User: The target is a bacterial HTH HARE-type domain-containing protein: MKQNEAVILTIEKLGGVATLGQLNQEVFKISDCEWKTKTPFASIRRIVQLDKNIYKIKPGLYGLLDYKVKNESKGIIEITDENKNSKEAIDFNHSYFQGLLLKVGNLKGFKTFVPNQDKNRLFLNEKLVDIRTLDEIPKYSYPKLVNKSASVDVIWFNEREMPHSFFEVEHSTDIQNSLLKFNELQDFYSRMVIVADSKRKEEYLKKLKYSSFTNLVNQNRVSFMDYEALNKQYETVIEQQHYEFLL

The starting nanobody is: EVQLVESGGGLVQAGGSLRLFCAASGFTVSDYTMAWLRQAPGKRREWVADITFGGYLDYADSVKDRFTISRDNAKNTVSLQMNSLKPEDTAIYFCARLAFSRLGKIEPSPGGYEYWGQGTQVTVSS

Computed backbone of the complex, before any changes:
Amino acid sequence: MKQNEAVILTIEKLGGVATLGQLNQEVFKISDCEWKTKTPFASIRRIVQLDKNIYKIKPGLYGLLDYKVKNESKGIIEITDENKNSKEAIDFNHSYFQGLLLKVGNLKGFKTFVPNQDKNRLFLNEKLVDIRTLDEIPKYSYPKLVNKSASVDVIWFNEREMPHSFFEVEHSTDIQNSLLKFNELQDFYSRMVIVADSKRKEEYLKKLKYSSFTNLVNQNRVSFMDYEALNKQYETVIEQQHYEFLL
Amino acid sequence: EVQLVESGGGLVQAGGSLRLFCAASGFTVSDYTMAWLRQAPGKRREWVADITFGGYLDYADSVKDRFTISRDNAKNTVSLQMNSLKPEDTAIYFCARLAFSRLGKIEPSPGGYEYWGQGTQVTVSS
């Protein structure tokens, strides 16, 4: 079996759409295909960019052209400059990056939570409830504070079930609302991350200048992660696990 | 030469049933993933159901539990049983073959699904 055929078969087995990270993880399970190169992940990336049966949905996400209508019917739409602010693209991106954060958290050995109101939303062909590892938020603090944190888009918990990281995925809403939520949660020893399009970084920095956020800034409690950085983190964690297994 | 011909469309009252057929020639339907798509007036084409070469079935949420895809390998056909039809099911229904087969061969597909039929009109009146 040729390498491009193995990539296409792998995308089909994943339901007609796959992240580059999923491909890097799954394509080597096809025993009828050899990967003799020193740079198999670079070869996979080249294949998805050049093969005429494969189309790019967004950076790091690829589909089979024959599955395009099926993908679109499931809300998995090609992201362009023309449609990136549409309701459909915003809804797709929000649950997609929630799912990606859950997957990264799981690979890093965290326990992961997404709000119950979002549990039936999709990361590609998977419900977020099937990706998260915690069915209920841990009772790690006073009920009022635990209940407030239950609306955070993604939480990573450490092995002691204490919050390690709070993530807010921002597409269309005012970043200020997420920073206010982080203010209410500032007493926990946790990271607090705004995940958004890189174009929103200036808005984030402007909002941080408000006096209400002085403690978040002075204590270096909050950070900004753009979508490209999150995609790279996911791909890196998968590549690192591949090489650790070989060693 | 690959051809797909849809039939079985027509006018039906809401709550009624229709069975669509897709006759294939030039290939064996059980070697490919076969799909039904539809296009309502003024809307984009949407996926309805498919059957993989391995026999796995999948359905759009809007038709799940009402529609059943099947294939007849002896007649080389794919069919779509449509029950409890609603006015929103009114569309042109297309049969399609995916490019990748269980034999591992990849044949280029222009513009999406590799091969399309001409479609069959289904109209559901209230």
């Amino acid at each position: 079996m040729k390498q491009n055929e193995a990539v296409i078969l792998t995308i089909e087995k994943l339901g007609g759409v796959a992240t580059l990270g999923q491909l890097n993880q799954e394509v080597f399970k096809i025993s009828d295909c050899e990967w003799k190169t020193k740079t198999p992940f670079a070869s996979i990336r080249r294949i998805v960019q050049l093969d005429k049966n494969i189309y790019k949905i967004k950076p790091g996400l690829y589909g089979l052209l024959d599955y395009k209508v099926k993908n679109e019917s499931k809300g998995i739409i090609e992201i362009t400059d023309e449609n990136k602010n549409s309701k459909e693209a915003i809804d797709f991106n929000h649950s997609y990056f929630q799912g990606l954060l859950l997957k990264v958290g799981n690979l890093k050995g965290f326990k992961t939570f997404v709000p119950n109101q979002d549990k039936n939303r999709l990361f590609l062909n998977e419900k977020l409830v099937d990706i998260r590892t915690l069915d209920e938020i841990p009772k790690y603090s006073y009920p009022k504070l635990v209940n407030k944190s239950a609306s955070v888009d993604v939480i990573w918990f450490n092995e002691r079930e204490m919050p390690h990281s709070f993530f807010e995925v921002e597409h269309s809403t005012d970043i200020q609302n997420s920073l206010l939520k982080f203010n209410e949660l500032q007493d926990f020893y946790s990271r607090m991350v705004i995940v958004a399009d890189s174009k929103r970084k200036e808005e984030y920095l402007k909002k941080l200048k408000y006096s209400s956020f002085t403690n978040l800034v002075n204590q270096n409690r909050v950070s900004f992660m753009d979508y490209e950085a999150l995609n790279k983190q996911y791909e890196t964690v998968i590549e690192q696990q591949h090489y650790e297994f070989l060693l | 030469e690959v051809q797909l011909v849809e039939s079985g469309g027509g006018l039906v009252q809401a709550g009624g049933s229709l069975r669509l057929f897709c006759a294939a020639s030039g290939f064996t339907v059980s070697d490919y993933t076969m799909a039904w798509l539809r296009q309502a007036p003024g809307k984009r084409r949407e996926w309805v159901a498919d059957i993989t070469f391995g026999g796995y079935l999948d359905y759009a949420d809007s038709v799940k539990d009402r529609f059943t895809i099947s294939r007849d390998n002896a007649k080389n056909t794919v069919s779509l049983q449509m029950n409890s039809l609603k006015p929103e099911d009114t569309a042109i229904y297309f049969c399609a073959r995916l490019a990748f087969s269980r034999l591992g061969k990849i044949e280029p597909s222009p513009g999406g699904y590799e091969y399309w039929g001409q479609g069959t009109q289904v109209t559901v009146s209230s």

Expert: None of these binders was made or assayed; all structures and binding effects are predictions.

User: Numbering each chain sequentially, what does the binder change I106E do?

Expert: I106, in CDR3, rests against the target's helical residues E5 and I8. Glutamate here is predicted to diminish binding. The variant has no reliable placement, but the likely problem is a negative charge replacing a hydrophobic contact beside the acidic E5.

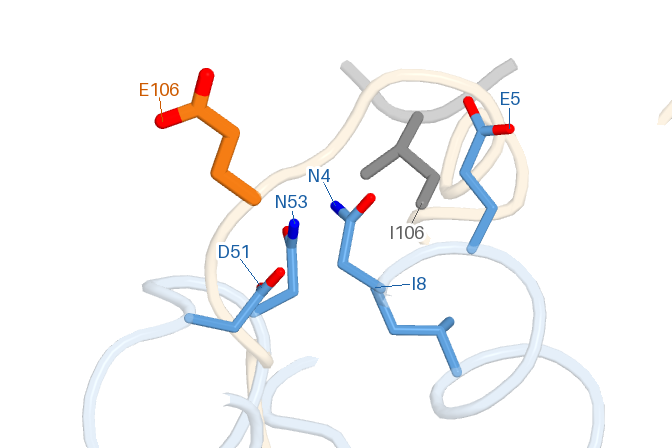
I106E is overlaid on the baseline pose near target E5, I8 and N53, with the old side chain gray, the new one orange and target residues blue. In every panel, a dashed line is a polar contact in that particular model; a bond that most other predictions lack is treated as absent in the text.

User: What about A99I?

Expert: This CDR3 alanine makes a backbone hydrogen bond with target D66. The change is predicted to diminish binding, and the binder's position becomes uncertain. Isoleucine branches close to the backbone, which may disturb that bond while offering the aspartate no polar partner.

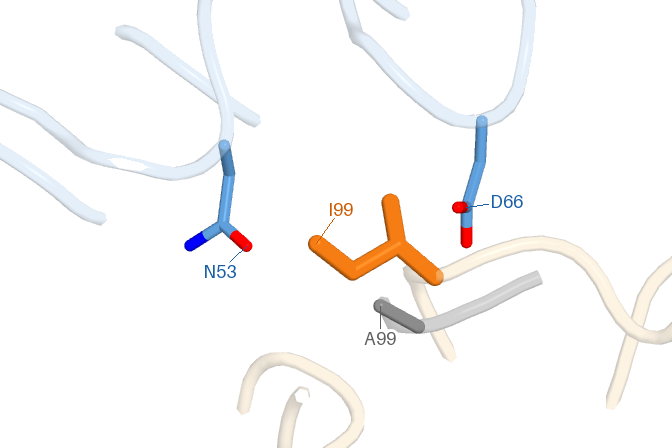
A99I is shown with target N53 and D66.

User: How does T33Y fare in CDR1?

Expert: T33 lightly brushes target E12 and Y67. Predicted binding diminishes with tyrosine. No dependable pose emerges, though the ring may be too large for the space threonine occupies.

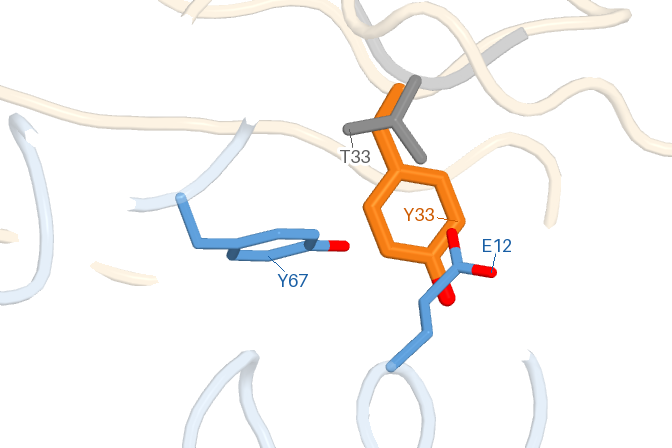
T33Y appears beside target E12 and Y67.

User: And G104Y?

Expert: G104, in CDR3, only grazes target E5. This trial is predicted to diminish binding, leaving the new contacts unresolved. Glycine permits backbone shapes that other residues resist, and the loop may need that freedom.

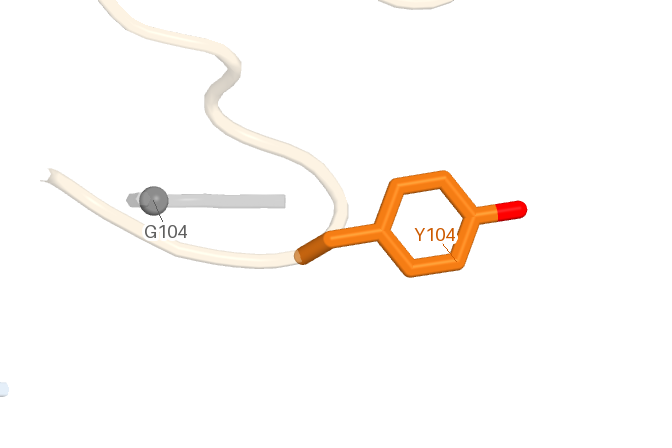
G104Y is overlaid on the baseline pose, with no target residue close enough to draw.

User: What happens with S109D?

Expert: S109 in CDR3 hydrogen-bonds to target D66. Aspartate is predicted to diminish binding. The complex cannot be modelled with confidence, plausibly because a hydroxyl that can donate a hydrogen bond to D66 becomes a carboxylate that repels it.

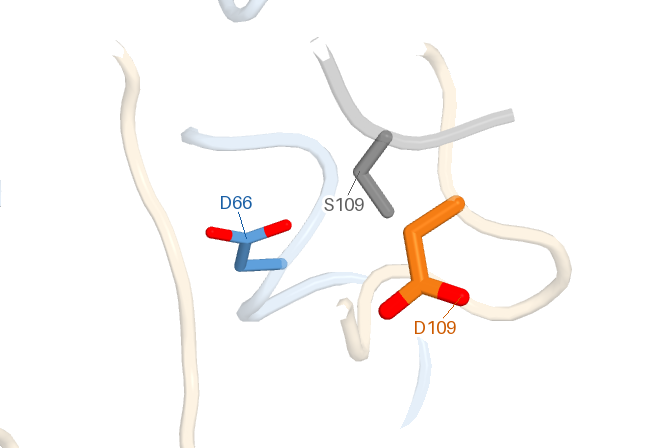
S109D is shown with target D66.

User: What does D58R do?

Expert: D58, in CDR2, forms salt bridges with K70 and K74 on a target helix. Reversing its charge is predicted to diminish binding, so the starting design remains the baseline. The variant finds no convincing pose, probably because those lysines lose their acidic partner.

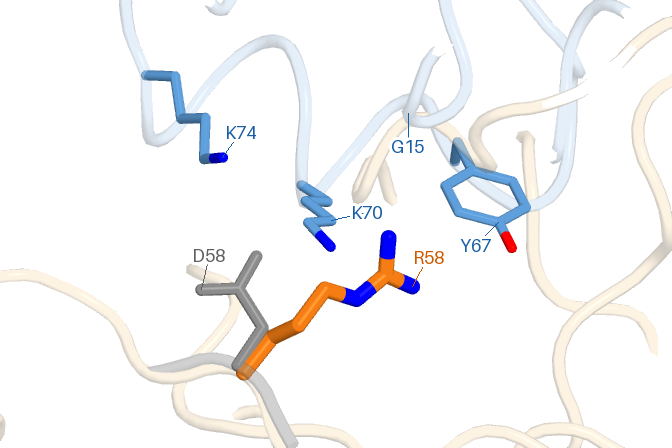
D58R is overlaid on the baseline pose near target Y67, K70 and K74.

User: How about Y113E?

Expert: Y113, in CDR3, lies against target D66 and V69. The change is predicted to boost binding and enters the baseline. E113 has no lasting contact with the target, and the binder's framework residue L37 also loses its contact with V69. The contacts do not explain this gain.

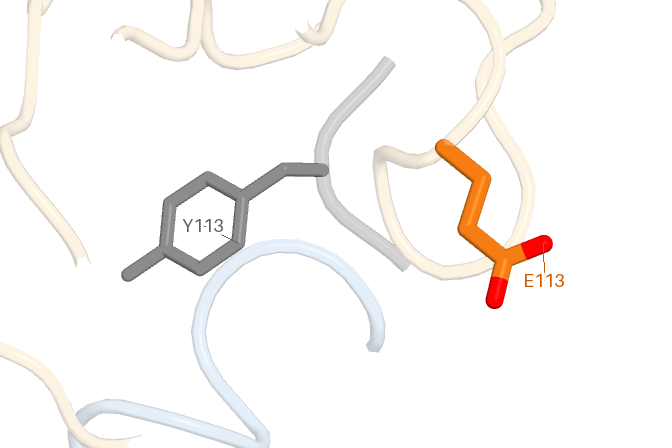
Y113E is shown with the previous binder overlaid on the new pose and no target residue close enough to draw.

User: What follows from F100V?

Expert: F100 in CDR3 sits against target I8 and L9. Valine is predicted to boost binding, and the baseline now carries F100V+Y113E. V100 keeps the contact with I8 but gives up L9. A compact hydrophobic side chain may fit this helix surface more comfortably than an aromatic ring.

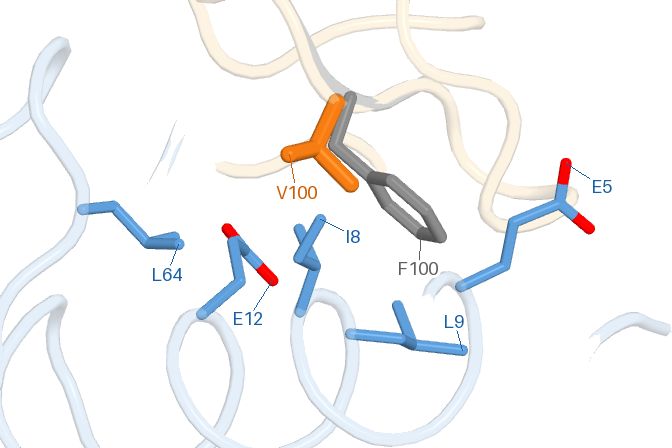
F100V appears with target residues including I8, L9 and E12.

User: What about D50Y?

Expert: D50, in CDR2, makes a salt bridge with target K70. Tyrosine is predicted to diminish binding sharply, so the aspartate stays. No trustworthy pose results. Losing the charge pair is a likely cause, and the bulky ring may add crowding.

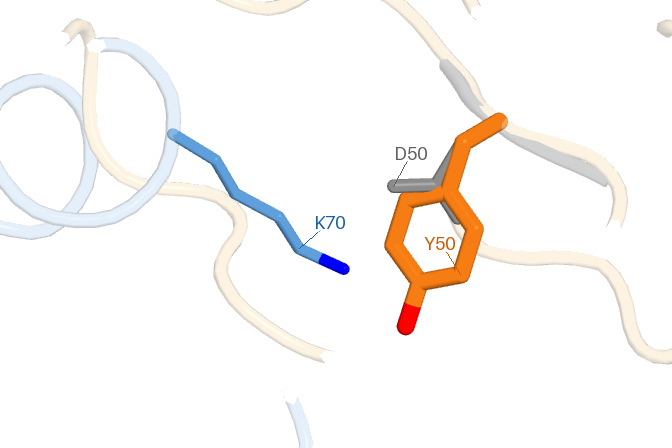
D50Y is overlaid on the baseline pose beside target K70.

User: How does S101N+G104K fare?

Expert: Both positions are in CDR3, where S101 skims target L9 and G104 now skims E5 and L9. Together the changes are predicted to diminish binding greatly, and neither is kept. The new residues hold no steady target contact, the binder shifts, and its V100 loses contact with target I8. Removing glycine may reshape the loop, which would also fit G104Y, but this trial cannot separate that effect from S101N.

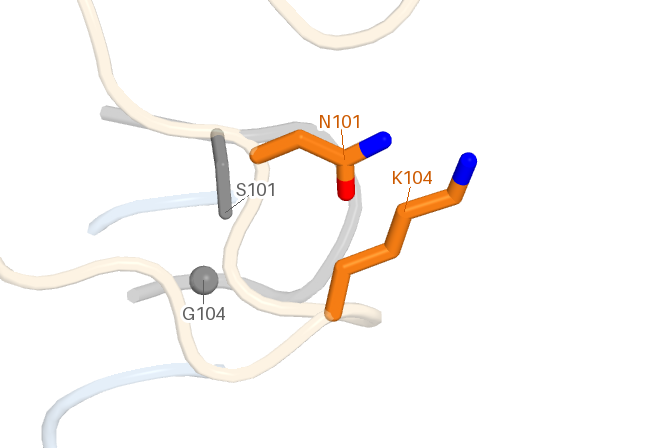
S101N+G104K is shown with the previous binder overlaid on the new pose and no target residue close enough to draw.

User: And D58I?

Expert: The baseline's D58 still pairs with target K70 and K74. With isoleucine, predicted binding diminishes steeply, and the change is dropped. The binding geometry is uncertain. Since both a positive and a hydrophobic replacement do worse than aspartate, the simplest inference is that the negative charge matters here.

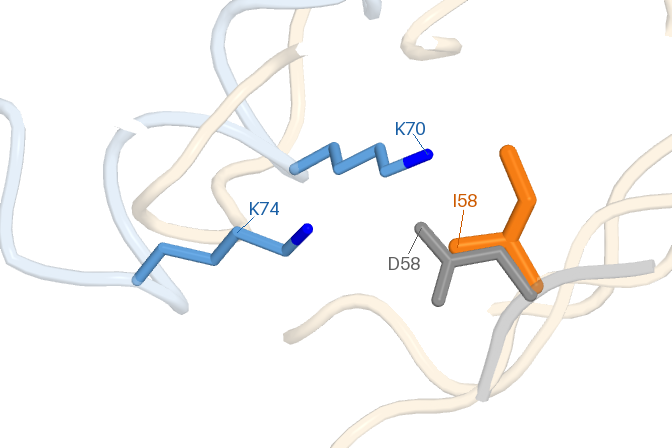
D58I is overlaid on the baseline pose beside target K70 and K74.

User: What does I106Q do?

Expert: In the current baseline, I106 leans on target I8. Glutamine is predicted to diminish binding, so isoleucine stays. Q106 still meets I8 and adds a hydrogen bond to target N53. Taken with I106E, this suggests a preference for a hydrophobic side chain: a new hydrogen bond may not repay the cost of taking a polar group out of water.

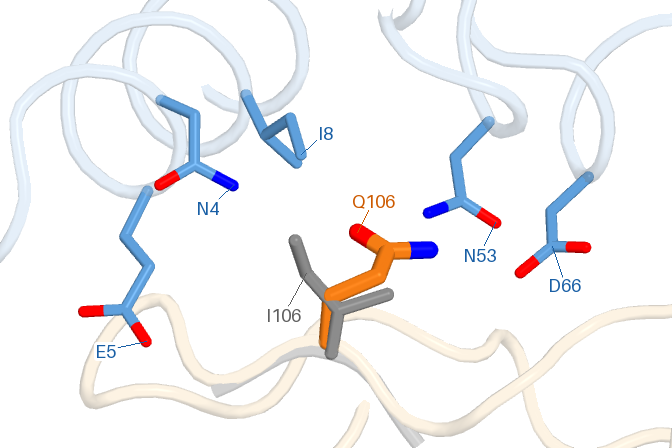
I106Q appears with target residues including E5, I8 and N53.

User: What happens with L98P?

Expert: L98, early in CDR3, nestles against target D66 and Y67. Proline is predicted to diminish binding severely and is not carried forward. The variant cannot be placed reliably. Proline lacks leucine's reach and restricts the backbone, so it may both remove packing and distort the loop.

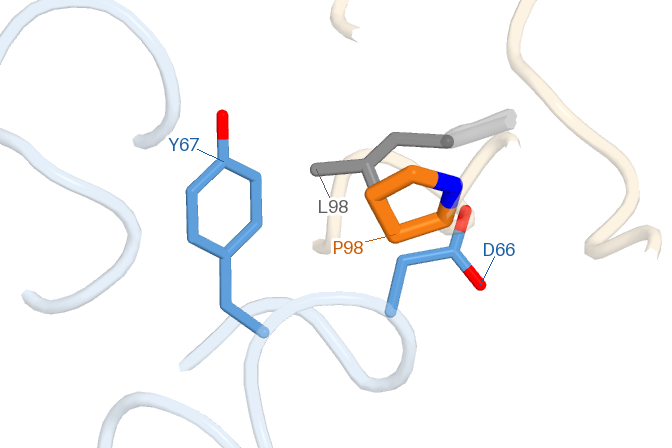
L98P is overlaid on the baseline pose near target D66 and Y67.

User: How about A99R+E114M?

Expert: In CDR3, A99 has its backbone hydrogen bond to target D66, while E114 makes no consistent target contact. The pair is predicted to boost binding and joins the baseline. R99 keeps the backbone bond, presses against D66, forms a salt bridge with it and hydrogen-bonds to target N53. M114 only grazes D66, and the binder's K105 gains contact with target E5.

Arginine is unbranched near the backbone and carries a positive tip, so it may suit this site in a way isoleucine does not. Removing the binder's negative charge at 114 could also help near D66. Neither change appears alone, so neither can take the credit.

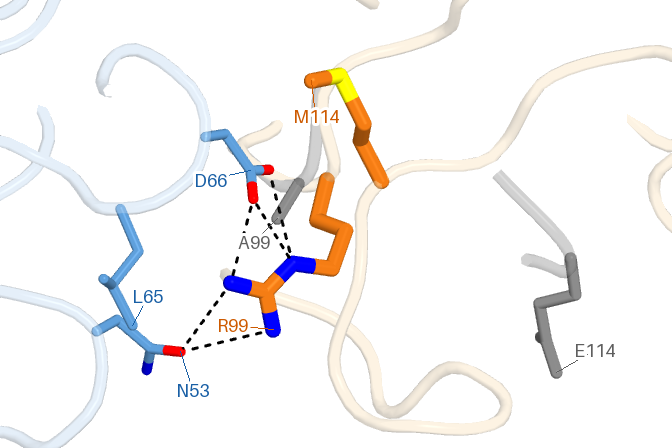
A99R+E114M is shown with target N53, L65 and D66.

User: Which design is best overall?

Expert: The design carrying A99R+F100V+Y113E+E114M, a combination predicted to boost binding greatly over the start. Its sequence is: EVQLVESGGGLVQAGGSLRLFCAASGFTVSDYTMAWLRQAPGKRREWVADITFGGYLDYADSVKDRFTISRDNAKNTVSLQMNSLKPEDTAIYFCARLRVSRLGKIEPSPGGEMYWGQGTQVTVSS

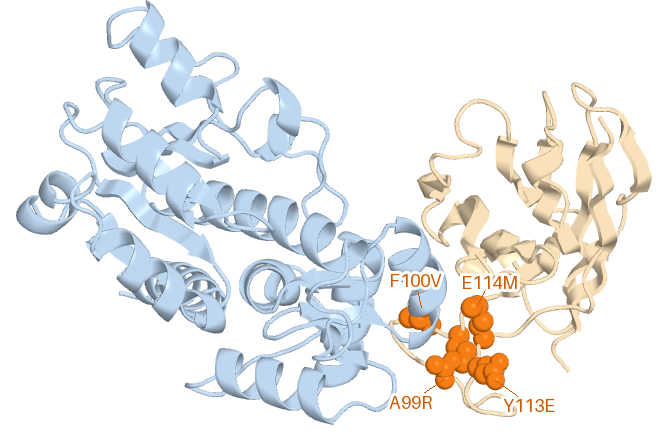
The whole final complex shows the target in pale blue, the binder in pale orange and the side chains of A99R+F100V+Y113E+E114M as orange spheres.

User: What does this target want from a binder?

Expert: The predictions favor matching charges locally. In the confidently modelled final interface, the binder's acidic D50 pairs with target K70, and D58 with K70 and K74. Nearby, the aromatic framework residue W47 lies across target V69, K70, S73 and K74, though no trial varies it. Around target D66, the favored binder has a hydrophobic L98, which also meets Y67, and a long, positive R99, whose benefit is seen only alongside M114.

At target I8, the predictions favor modest aliphatic side chains, the binder's V100 and I106. Along the same helix, the binder's small, polar T33 hydrogen-bonds to E12, its F53 covers L9 and E12, and its K105 rests on E5. Glutamate is preferred to tyrosine at binder position 113, for reasons the contacts leave open.

On the binder, the predictions argue against removing the acids at 50 and 58, putting an acid at 109, or making 106 polar. They also disfavor proline at 98, isoleucine at 99 and tyrosine at 33, and they suggest keeping glycine at 104.